# Side-chain swaps in an antibody Fv against Q9LSS7

The target was the protein with UniProt accession Q9LSS7: MGNTSDDDKILSYEDVVLRRSDLDILNGPIFLNDRVIEFYLSFLSTVHSSTTISLIPPSIAFWISNCPDTEYLKDFMKPLNLRDKDLLILPVNDNSNVEVAEGGLHWSLLVYYKEANTFVHHDSYMGVNRWSAKQLFKAVSPFVSNGDASYKECTDTPQQKNGYDCGVFLLATARVICEWFSSGGMKNRDELWFANVKETVPDLVNHLREEILALIKKLMSESVSK

The starting Fv had heavy (HC) and light (LC) chains, each numbered sequentially: VH: QVQLQESGPGLVKPSQTLSLTCSFSGFSLSTSGVGVGWIRQPSGKGLEWLAYIYWDDDKSYNPSLKSRLTISKDTSKNQVSLKITSVTAADTAVYFCARYPANTFDYWGQGTLVTVSS VL: DIQMTQSTSSLSASVGDRVTITCRASQRITNYLSWYQQKPGKAVKLLIYYASSLQSGVPSRFSGSGSGTDYTLTISSLQQEDFATYFCQQSYSTPYTFGQGTKLEIK

Predicted structure:
Amino acid sequence: MGNTSDDDKILSYEDVVLRRSDLDILNGPIFLNDRVIEFYLSFLSTVHSSTTISLIPPSIAFWISNCPDTEYLKDFMKPLNLRDKDLLILPVNDNSNVEVAEGGLHWSLLVYYKEANTFVHHDSYMGVNRWSAKQLFKAVSPFVSNGDASYKECTDTPQQKNGYDCGVFLLATARVICEWFSSGGMKNRDELWFANVKETVPDLVNHLREEILALIKKLMSESVSK
Amino acid sequence: QVQLQESGPGLVKPSQTLSLTCSFSGFSLSTSGVGVGWIRQPSGKGLEWLAYIYWDDDKSYNPSLKSRLTISKDTSKNQVSLKITSVTAADTAVYFCARYPANTFDYWGQGTLVTVSS
Amino acid sequence: DIQMTQSTSSLSASVGDRVTITCRASQRITNYLSWYQQKPGKAVKLLIYYASSLQSGVPSRFSGSGSGTDYTLTISSLQQEDFATYFCQQSYSTPYTFGQGTKLEIK
């Protein structure tokens, strides 16, 4: 019996439902799924100001990239109020066509910073998501700028050394950028968050799975009514 | 342009320590987000990854050579070194260094032959 | 350790032929697969990374495909300079491992 019918719900957090298999993903050298990524992005959203920062769920970012109809996209985007946000965190995935036979799945991060009017792409594996990130950039840009936002690939992004930690790099980078913004976006930082990411993410990646697992276990114990 | 060049002793006696140096240009381990790795190839055989060292001093070694390997960098000289202790005839190979941006090797040196013989 | 198998150790082909070289991993490697070209007396050259991403400066006649455990390098119209030995490498986890190579020879 190899099916997942025994995959029990373990936690409801915001709009995310985590299951027991999600803990196994965090414990192993295993590729992070959409649920773990969405969970931690939701957590960052509760820790940082939701009125100035928007952390977009993976499913929403995927839909935005693949929406074929400009009017549907406009109606979908309106309630998100992205133009009111100072910082957008958007997960990027390399499989824009989910009908293709199962293969590699690569996570990266697209970030919009309103003050610089710039989208920055962070890819922990040699820029392989560049085209997917550009699709997402083109879809989102009209809703946050007057069509004049610039796009930048950050070539100093810390690089992964295995095939299963790209999601961890995404989350670590997102966290460092949120912390940079929240601790004093009013501080005079000349190079955006790039130095912070370069200096902090490599060490953070070594511990982040354990941190997320501990966080989930803490939240599970707080939600238990006995 | 990215270039890498290996240098080594050519001939080493069994039980001695093999020391190799990779000298490179066109990138820097102080400012680039990349590293350098070592790969070897015994005559007529396949490629075997040995180690990497990354710009932030993160290191990894092939466990099959357990504790015999030491990799280090001298960022100011654009050099990476590999030492292999207690060599045997099984360590006879062409040794390559290569630039390591992430878990792959995008630019390689031409290799240096090392023979372990009494 | 992840074993990489190239079932064909040598291939004979003519200039202009379409050539396919295969590589199989002992477990899923989720597209973390690179292809290299080795010629005698020359530095090894990266051709393809992430299963299908073409390295800068590599001719477009080279392409990579596959997923899971099964990967393919294709040369769409073989040129004289393409006679070499081709290796795959999994980049999924350390120790990084290589296939044993496929030597492409002139027919």
């Amino acid at each position: 019996m190899g099916n997942t019918s025994d995959d029990d719900k373990i936690l409801s957090y915001e709009d995310v439902v985590l299951r027991r298999s999600d803990l196994d993903i965090l414990n192993g050298p295993i590729f992070l799924n959409d649920r773990v990524i969405e969970f931690y992005l939701s957590f960052l959203s509760t820790v940082h100001s939701s009125t100035t920062i928007s952390l977009i769920p993976p499913s929403i970012a995927f839909w935005i990239s693949n929406c074929p109809d400009t009017e549907y996209l406009k109606d979908f985007m309106k309630p998100l109020n992205l133009r009111d946000k100072d910082l957008l965190i958007l997960p990027v995935n390399d499989n824009s066509n989910v009908e293709v036979a199962e293969g590699g799945l690569h996570w990266s991060l697209l970030v919009y910073y309103k003050e610089a009017n710039t989208f920055v792409h962070h890819d922990s594996y040699m820029g392989v998501n560049r085209w997917s990130a550009k699709q997402l950039f083109k879809a989102v840009s009209p809703f946050v700028s007057n069509g004049d936002a610039s796009y930048k690939e950050c070539t100093d992004t810390p690089q992964q050394k295995n095939g299963y930690d790209c999601g961890v790099f995404l989350l670590a980078t997102a966290r460092v950028i949120c912390e940079w913004f929240s601790s004093g976006g009013m501080k005079n930082r000349d190079e955006l968050w790039f130095a912070n990411v370069k200096e902090t993410v490599p060490d953070l990646v070594n511990h982040l799975r354990e941190e997320i697992l501990a966080l989930i276990k803490k939240l599970m114990s707080e939600s238990v009514s006995k | 342009q990215v270039q890498l060049q290996e240098s080594g002793p050519g001939l080493v006696k069994p039980s001695q320590t093999l020391s190799l140096t990779c000298s490179f240009s066109g990138f820097s381990l102080s400012t680039s987000g990349v590293g350098v790795g070592w790969i070897r190839q015994p005559s007529g055989k396949g490629l075997e990854w040995l180690a990497y060292i990354y710009w932030d001093d993160d290191k990894s070694y092939n466990p099959s050579l357990k504790s015999r390997l030491t990799i280090s960098k001298d960022t100011s000289k654009n050099q990476v070194s590999l030492k292999i202790t207690s060599v045997t005839a099984a360590d006879t190979a062409v040794y390559f260094c290569a630039r390591y941006p992430a878990n792959t090797f995008d630019y390689w040196g031409q290799g240096t032959l090392v023979t372990v013989s009494s | 350790d992840i074993q990489m198998t190239q079932s064909t150790s040598s291939l004979s082909a003519s200039v202009g032929d379409r050539v396919t070289i295969t590589c199989r991993a002992s477990q899923r490697i989720t597209n973390y697969l690179s292809w290299y070209q080795q010629k005698p007396g020359k530095a090894v050259k990266l051709l393809i990374y992430y299963a299908s991403s073409l390295q800068s400066g590599v001719p477009s006649r080279f392409s990579g495909s596959g997923s899971g455990t099964d990967y393919t390098l294709t040369i769409s119209s073989l040129q004289q300079e393409d006679f070499a030995t081709y290796f795959c490498q999994q980049s999924y986890s350390t120790p990084y491992t290589f296939g044993q190579g496929t030597k492409l020879e002139i027919k």

All structures and effects on binding below are a model's predictions, not measurements.

1. For the HC Y54F mutant, predicted affinity declined. The ring, in CDR-H2, still lay against target K161 without its hydroxyl. Nearby contacts shifted, however: HC S32 gained a hydrogen bond to target D156, while HC T31 lost one to target K198, and HC Y100 and P101 left target K161 and M126, respectively. The hydroxyl may have helped to position the heavy-chain loops, and tyrosine was retained.

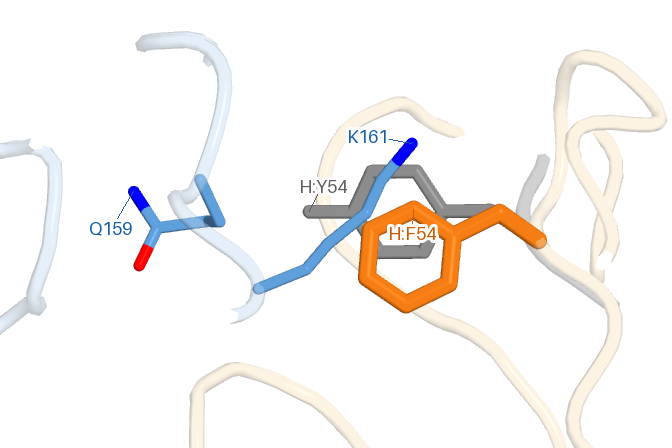
HC Y54F near target Q159 and K161, with the old side chain gray, the new one orange and target residues blue. Here and below, any dashes link polar atoms that lie close in one sampled model; the description keeps to bonds found in a majority of the models.

2. LC Y49L was expected to lower affinity sharply. This framework tyrosine had rested against target M126 and V128, and with leucine the Fv could not be placed reliably. Hydrophobicity alone seemed insufficient, perhaps because the patch needed the reach and flat face of a ring. The starting design stood.

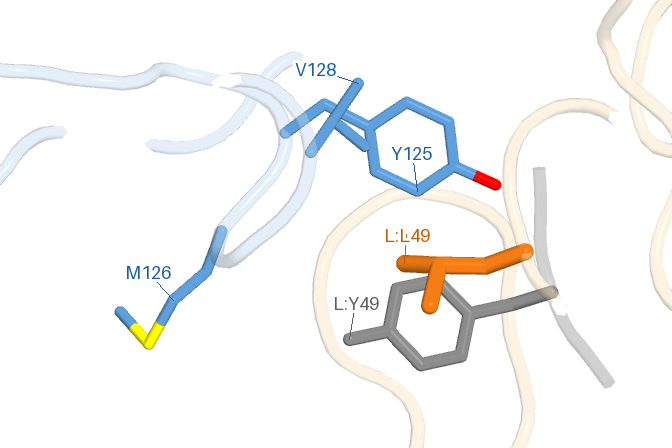
LC Y49L beside target Y125, M126 and V128.

3. With HC G33S + LC A51T, affinity was predicted to increase. The CDR-H1 glycine had only grazed target Q159, whereas serine formed hydrogen bonds with both the backbone and side chain of target D156. LC position 51 made no lasting contact before or after. The small hydrogen-bond donor was the likelier contributor, although the swaps were not tested separately. This became the best design so far.

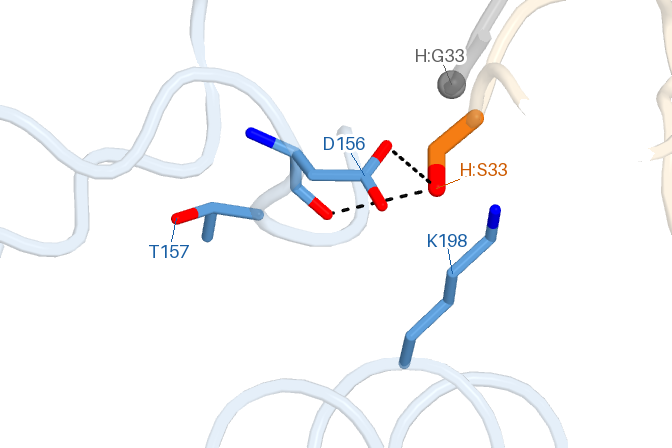
HC G33S with target D156, T157 and K198.

4. For HC Y52D + LC Y50M + LC Y92M, computed affinity fell steeply. Aspartate gave up the packing of HC Y52 on target K161 and formed no salt bridge in return. LC M50 still met target Y125 and V128, while LC M92 kept the backbone bond to target G163 but lost target Y164. Reduced aromatic packing plausibly mattered, but no single swap could be blamed. None was kept.

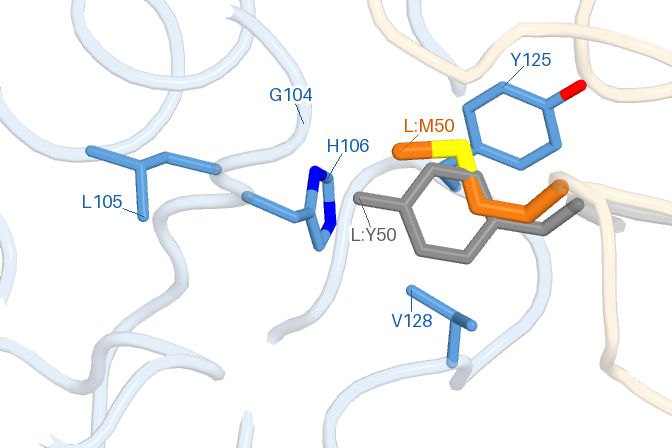
LC Y50M among target L105, H106, Y125 and V128.

5. HC S33R + HC Y52D + HC N103Q + LC Y50N was expected to weaken binding greatly. The swaps replaced the serine bonded to target D156 and the rings lying on target K161, Y125 and V128. They also lengthened the CDR-H3 asparagine that bonded to the target backbone at K161 and N162. No dependable arrangement emerged from which to read new contacts, and the mutant was set aside.

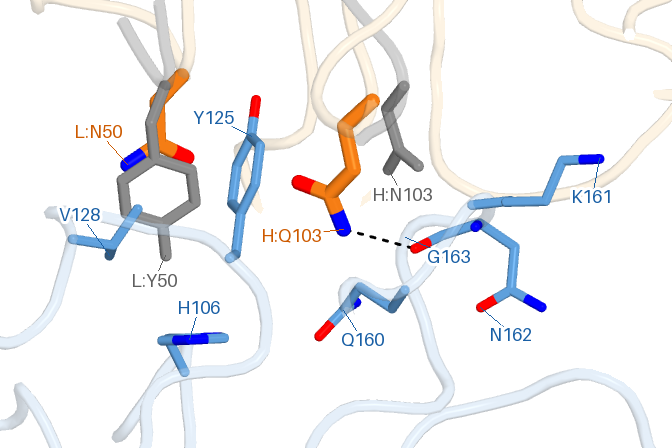
HC N103Q and LC Y50N near target Y125, V128, K161 and N162.

6. With HC S33G + HC N103S + LC T51A + LC S53Y, modelled affinity rose. Both swaps of mutant 3 were undone, at the cost of the bonds to target D156. HC S103 exchanged asparagine's bonds to the target backbone for one to target Y125, while staying against K161. LC Y53 packed against target V128 and bonded to its backbone, where serine had scarcely reached. Either change might have outweighed the loss, and the mutant became the best design so far.

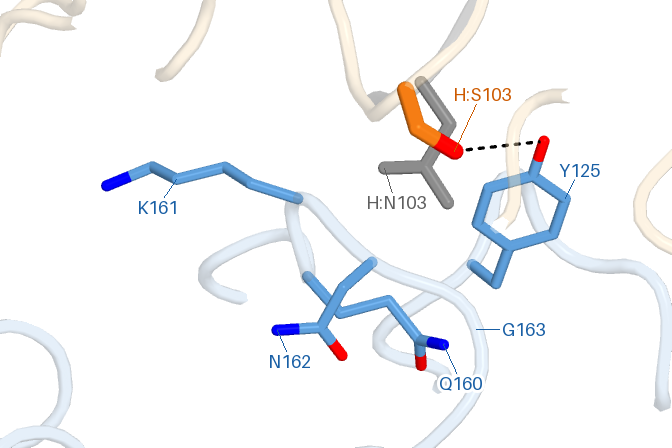
HC N103S beside target Y125, K161 and N162.

7. For HC T31Y + LC T30L + LC Y50V + LC Y53M, predicted affinity dropped heavily. HC T31 had only brushed the target, and LC T30 had lain against target F31. The two CDR-L2 tyrosines had together covered target Y125 and V128, making their loss a reasonable suspect. The new complex was too uncertain to confirm this, and the swaps were discarded.

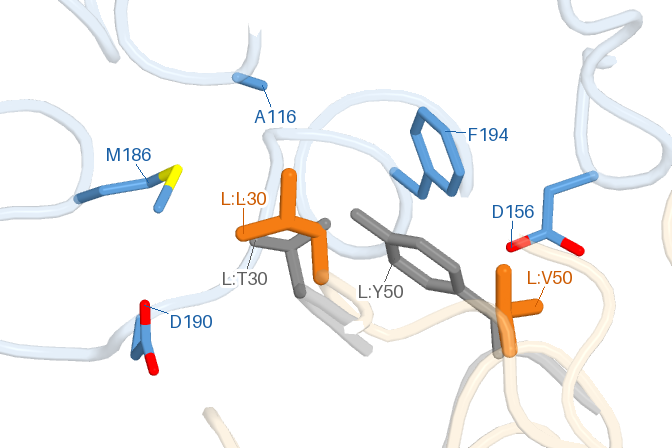
LC Y50V and LC T30L, with the old binder laid onto the new pose and target A116, D156, M186, D190 and F194 drawn.

8. HC G33N + HC S103E + LC Y53V was expected to reduce affinity severely. HC G33 had had no stable partner, but HC S103 had bonded to target Y125 and LC Y53 to the backbone of target V128. Glutamate may have been too long or too costly to bury, despite the neighboring target K161. Without a trustworthy pose this remained conjecture, and mutant 6 stood.

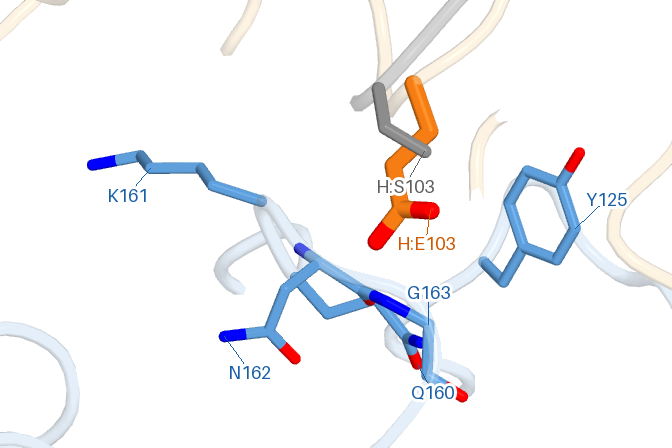
HC S103E near target Y125, Q160 and K161.

9. With HC G33S + LC N31T + LC Y53S + LC S93N, affinity was predicted to increase slightly. HC S33 again bonded to target D156, while LC S53 surrendered most of the contact with target V128. LC T31 lost a faint touch on target G104, and LC N93 skimmed target N162 as well as Y164. The gain at D156 may have offset the loss at V128. All four swaps were carried forward.

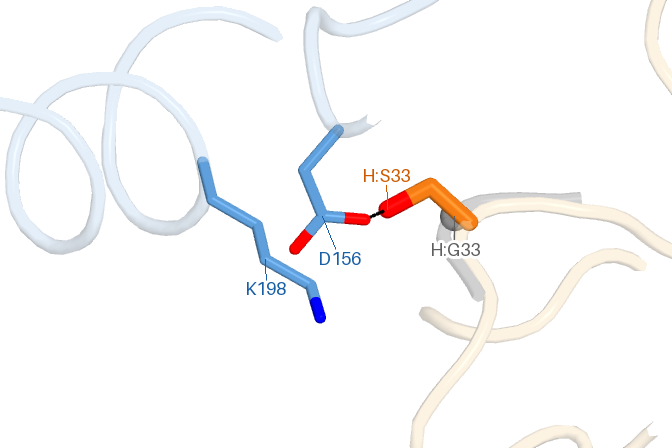
HC G33S with target D156 and K198.

10. For LC T31N + LC A51T + LC T94E, computed affinity held about steady. The restored CDR-L1 asparagine leaned on target L105, which threonine had not, while LC positions 51 and 94 remained without steady partners. LC Y49 also gained a bond to the backbone of target M126. These added contacts brought no evident benefit, and mutant 9 remained the best design so far.

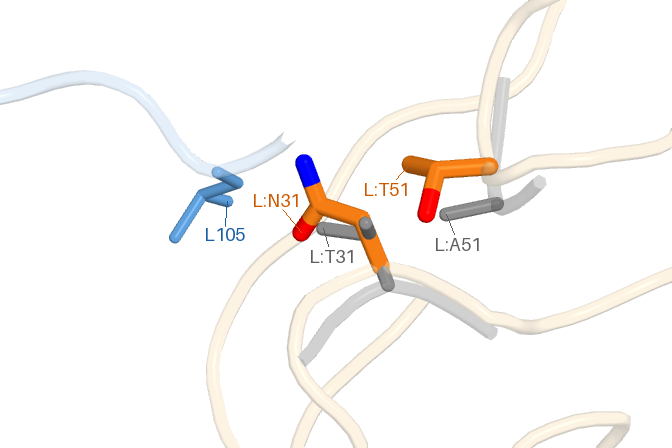
LC T31N and LC A51T with target L105.

11. HC D57K + LC T31N + LC T94E was expected to raise affinity slightly. LC N31 again met target L105, and LC position 94, previously out of contact, just reached target K161 as glutamate. HC position 57 engaged nothing steadily with either charge. Since both LC swaps had also appeared in mutant 10, the contacts did not clearly explain the gain. All three were kept.

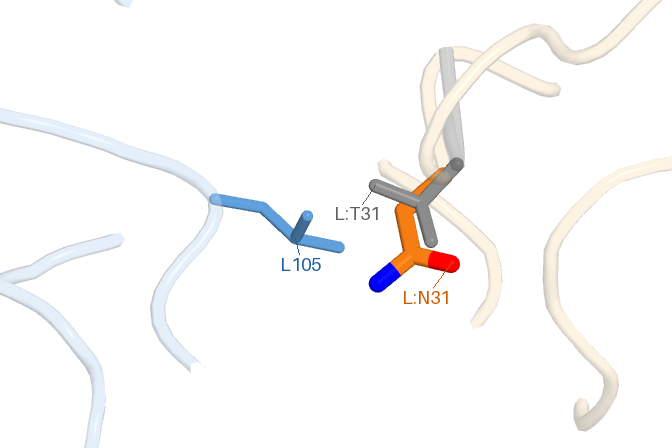
LC T31N beside target L105.

12. With HC T31W, affinity was predicted to stay put. Threonine had grazed target K198, and the much larger indole merely grazed target D156 and K198, suggesting that it found no pocket to fill. New contacts from LC T30 to target E102 and G103 made no apparent difference. The swap was not adopted.

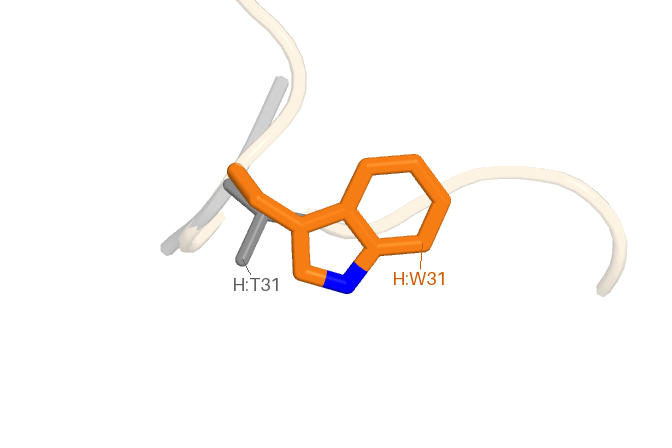
HC T31W, with no target residue close enough to be drawn.

13. For LC N31H + LC S34A + LC N93S, modelled affinity was essentially unchanged. Histidine took over the packing on target L105, and LC position 34 had no stable contact either way. LC S93 lost the bond that asparagine had by then formed with target Y164, while HC T104 gained one to target Y125, possibly in compensation. Mutant 11 stayed in place.

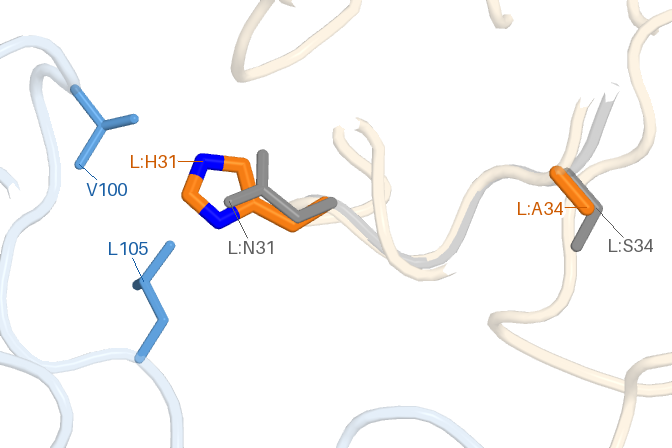
LC N31H and LC S34A with target V100 and L105.

14. HC P101L + HC A102R + LC Y50L was expected to lower affinity drastically. The compact CDR-H3 pair had fitted against target M126, with HC A102 also meeting target Y125 and Q159, and LC Y50 had covered target Y125 and V128. Crowding, loss of proline's rigidity or loss of the ring could each have contributed, but no credible binding geometry was obtained. The swaps were dropped.

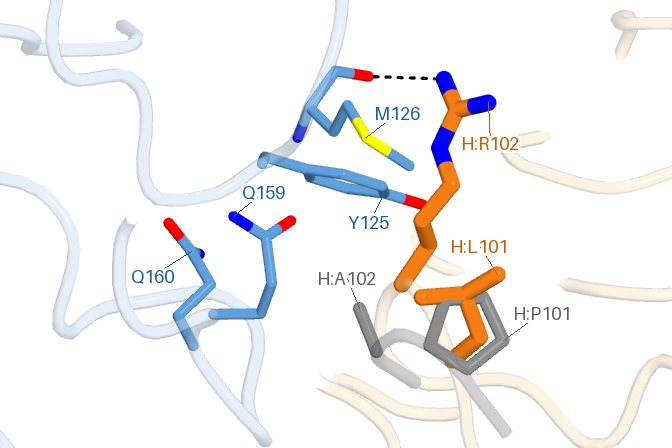
HC A102R and HC P101L near target Y125, M126, Q159 and Q160.

The best design overall was mutant 11, which differed from the start by HC G33S + HC D57K + HC N103S + LC S93N + LC T94E. It had a confidently modelled interface and was predicted to bind far better than the starting Fv.

Its sequence was: VH: QVQLQESGPGLVKPSQTLSLTCSFSGFSLSTSSVGVGWIRQPSGKGLEWLAYIYWDKDKSYNPSLKSRLTISKDTSKNQVSLKITSVTAADTAVYFCARYPASTFDYWGQGTLVTVSS VL: DIQMTQSTSSLSASVGDRVTITCRASQRITNYLSWYQQKPGKAVKLLIYYASSLQSGVPSRFSGSGSGTDYTLTISSLQQEDFATYFCQQSYNEPYTFGQGTKLEIK

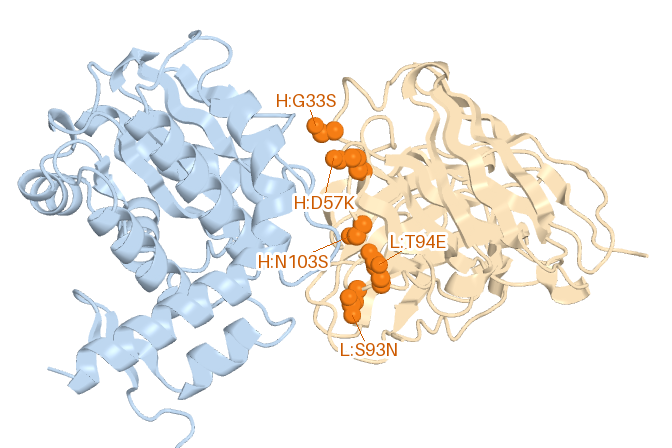
The final complex, with the target pale blue, the binder pale orange and side chains that differ from the start as orange spheres.

The predictions favored aromatic packing at two target sites. At target K161, HC Y52, Y54 and Y100 lay against the lysine, HC D58 paired with its charge and LC Y96 bonded to its backbone. At target Y125, M126 and V128, the rings of LC Y32, Y49 and Y50 joined the compact HC P101, A102 and T104. LC Y92 extended the interface over target G163 and Y164.

Small polar side chains completed the favored design: HC S33 for target D156, HC S103 for target Y125 and, less critically, LC N93 for target Y164. None was tested alone. Single swaps argued against leucine at LC 49 and phenylalanine at HC 54, and showed no benefit from tryptophan at HC 31. Combined swaps argued, less directly, against replacing LC Y50, putting aspartate at HC 52, or placing longer side chains at HC 101 to 103.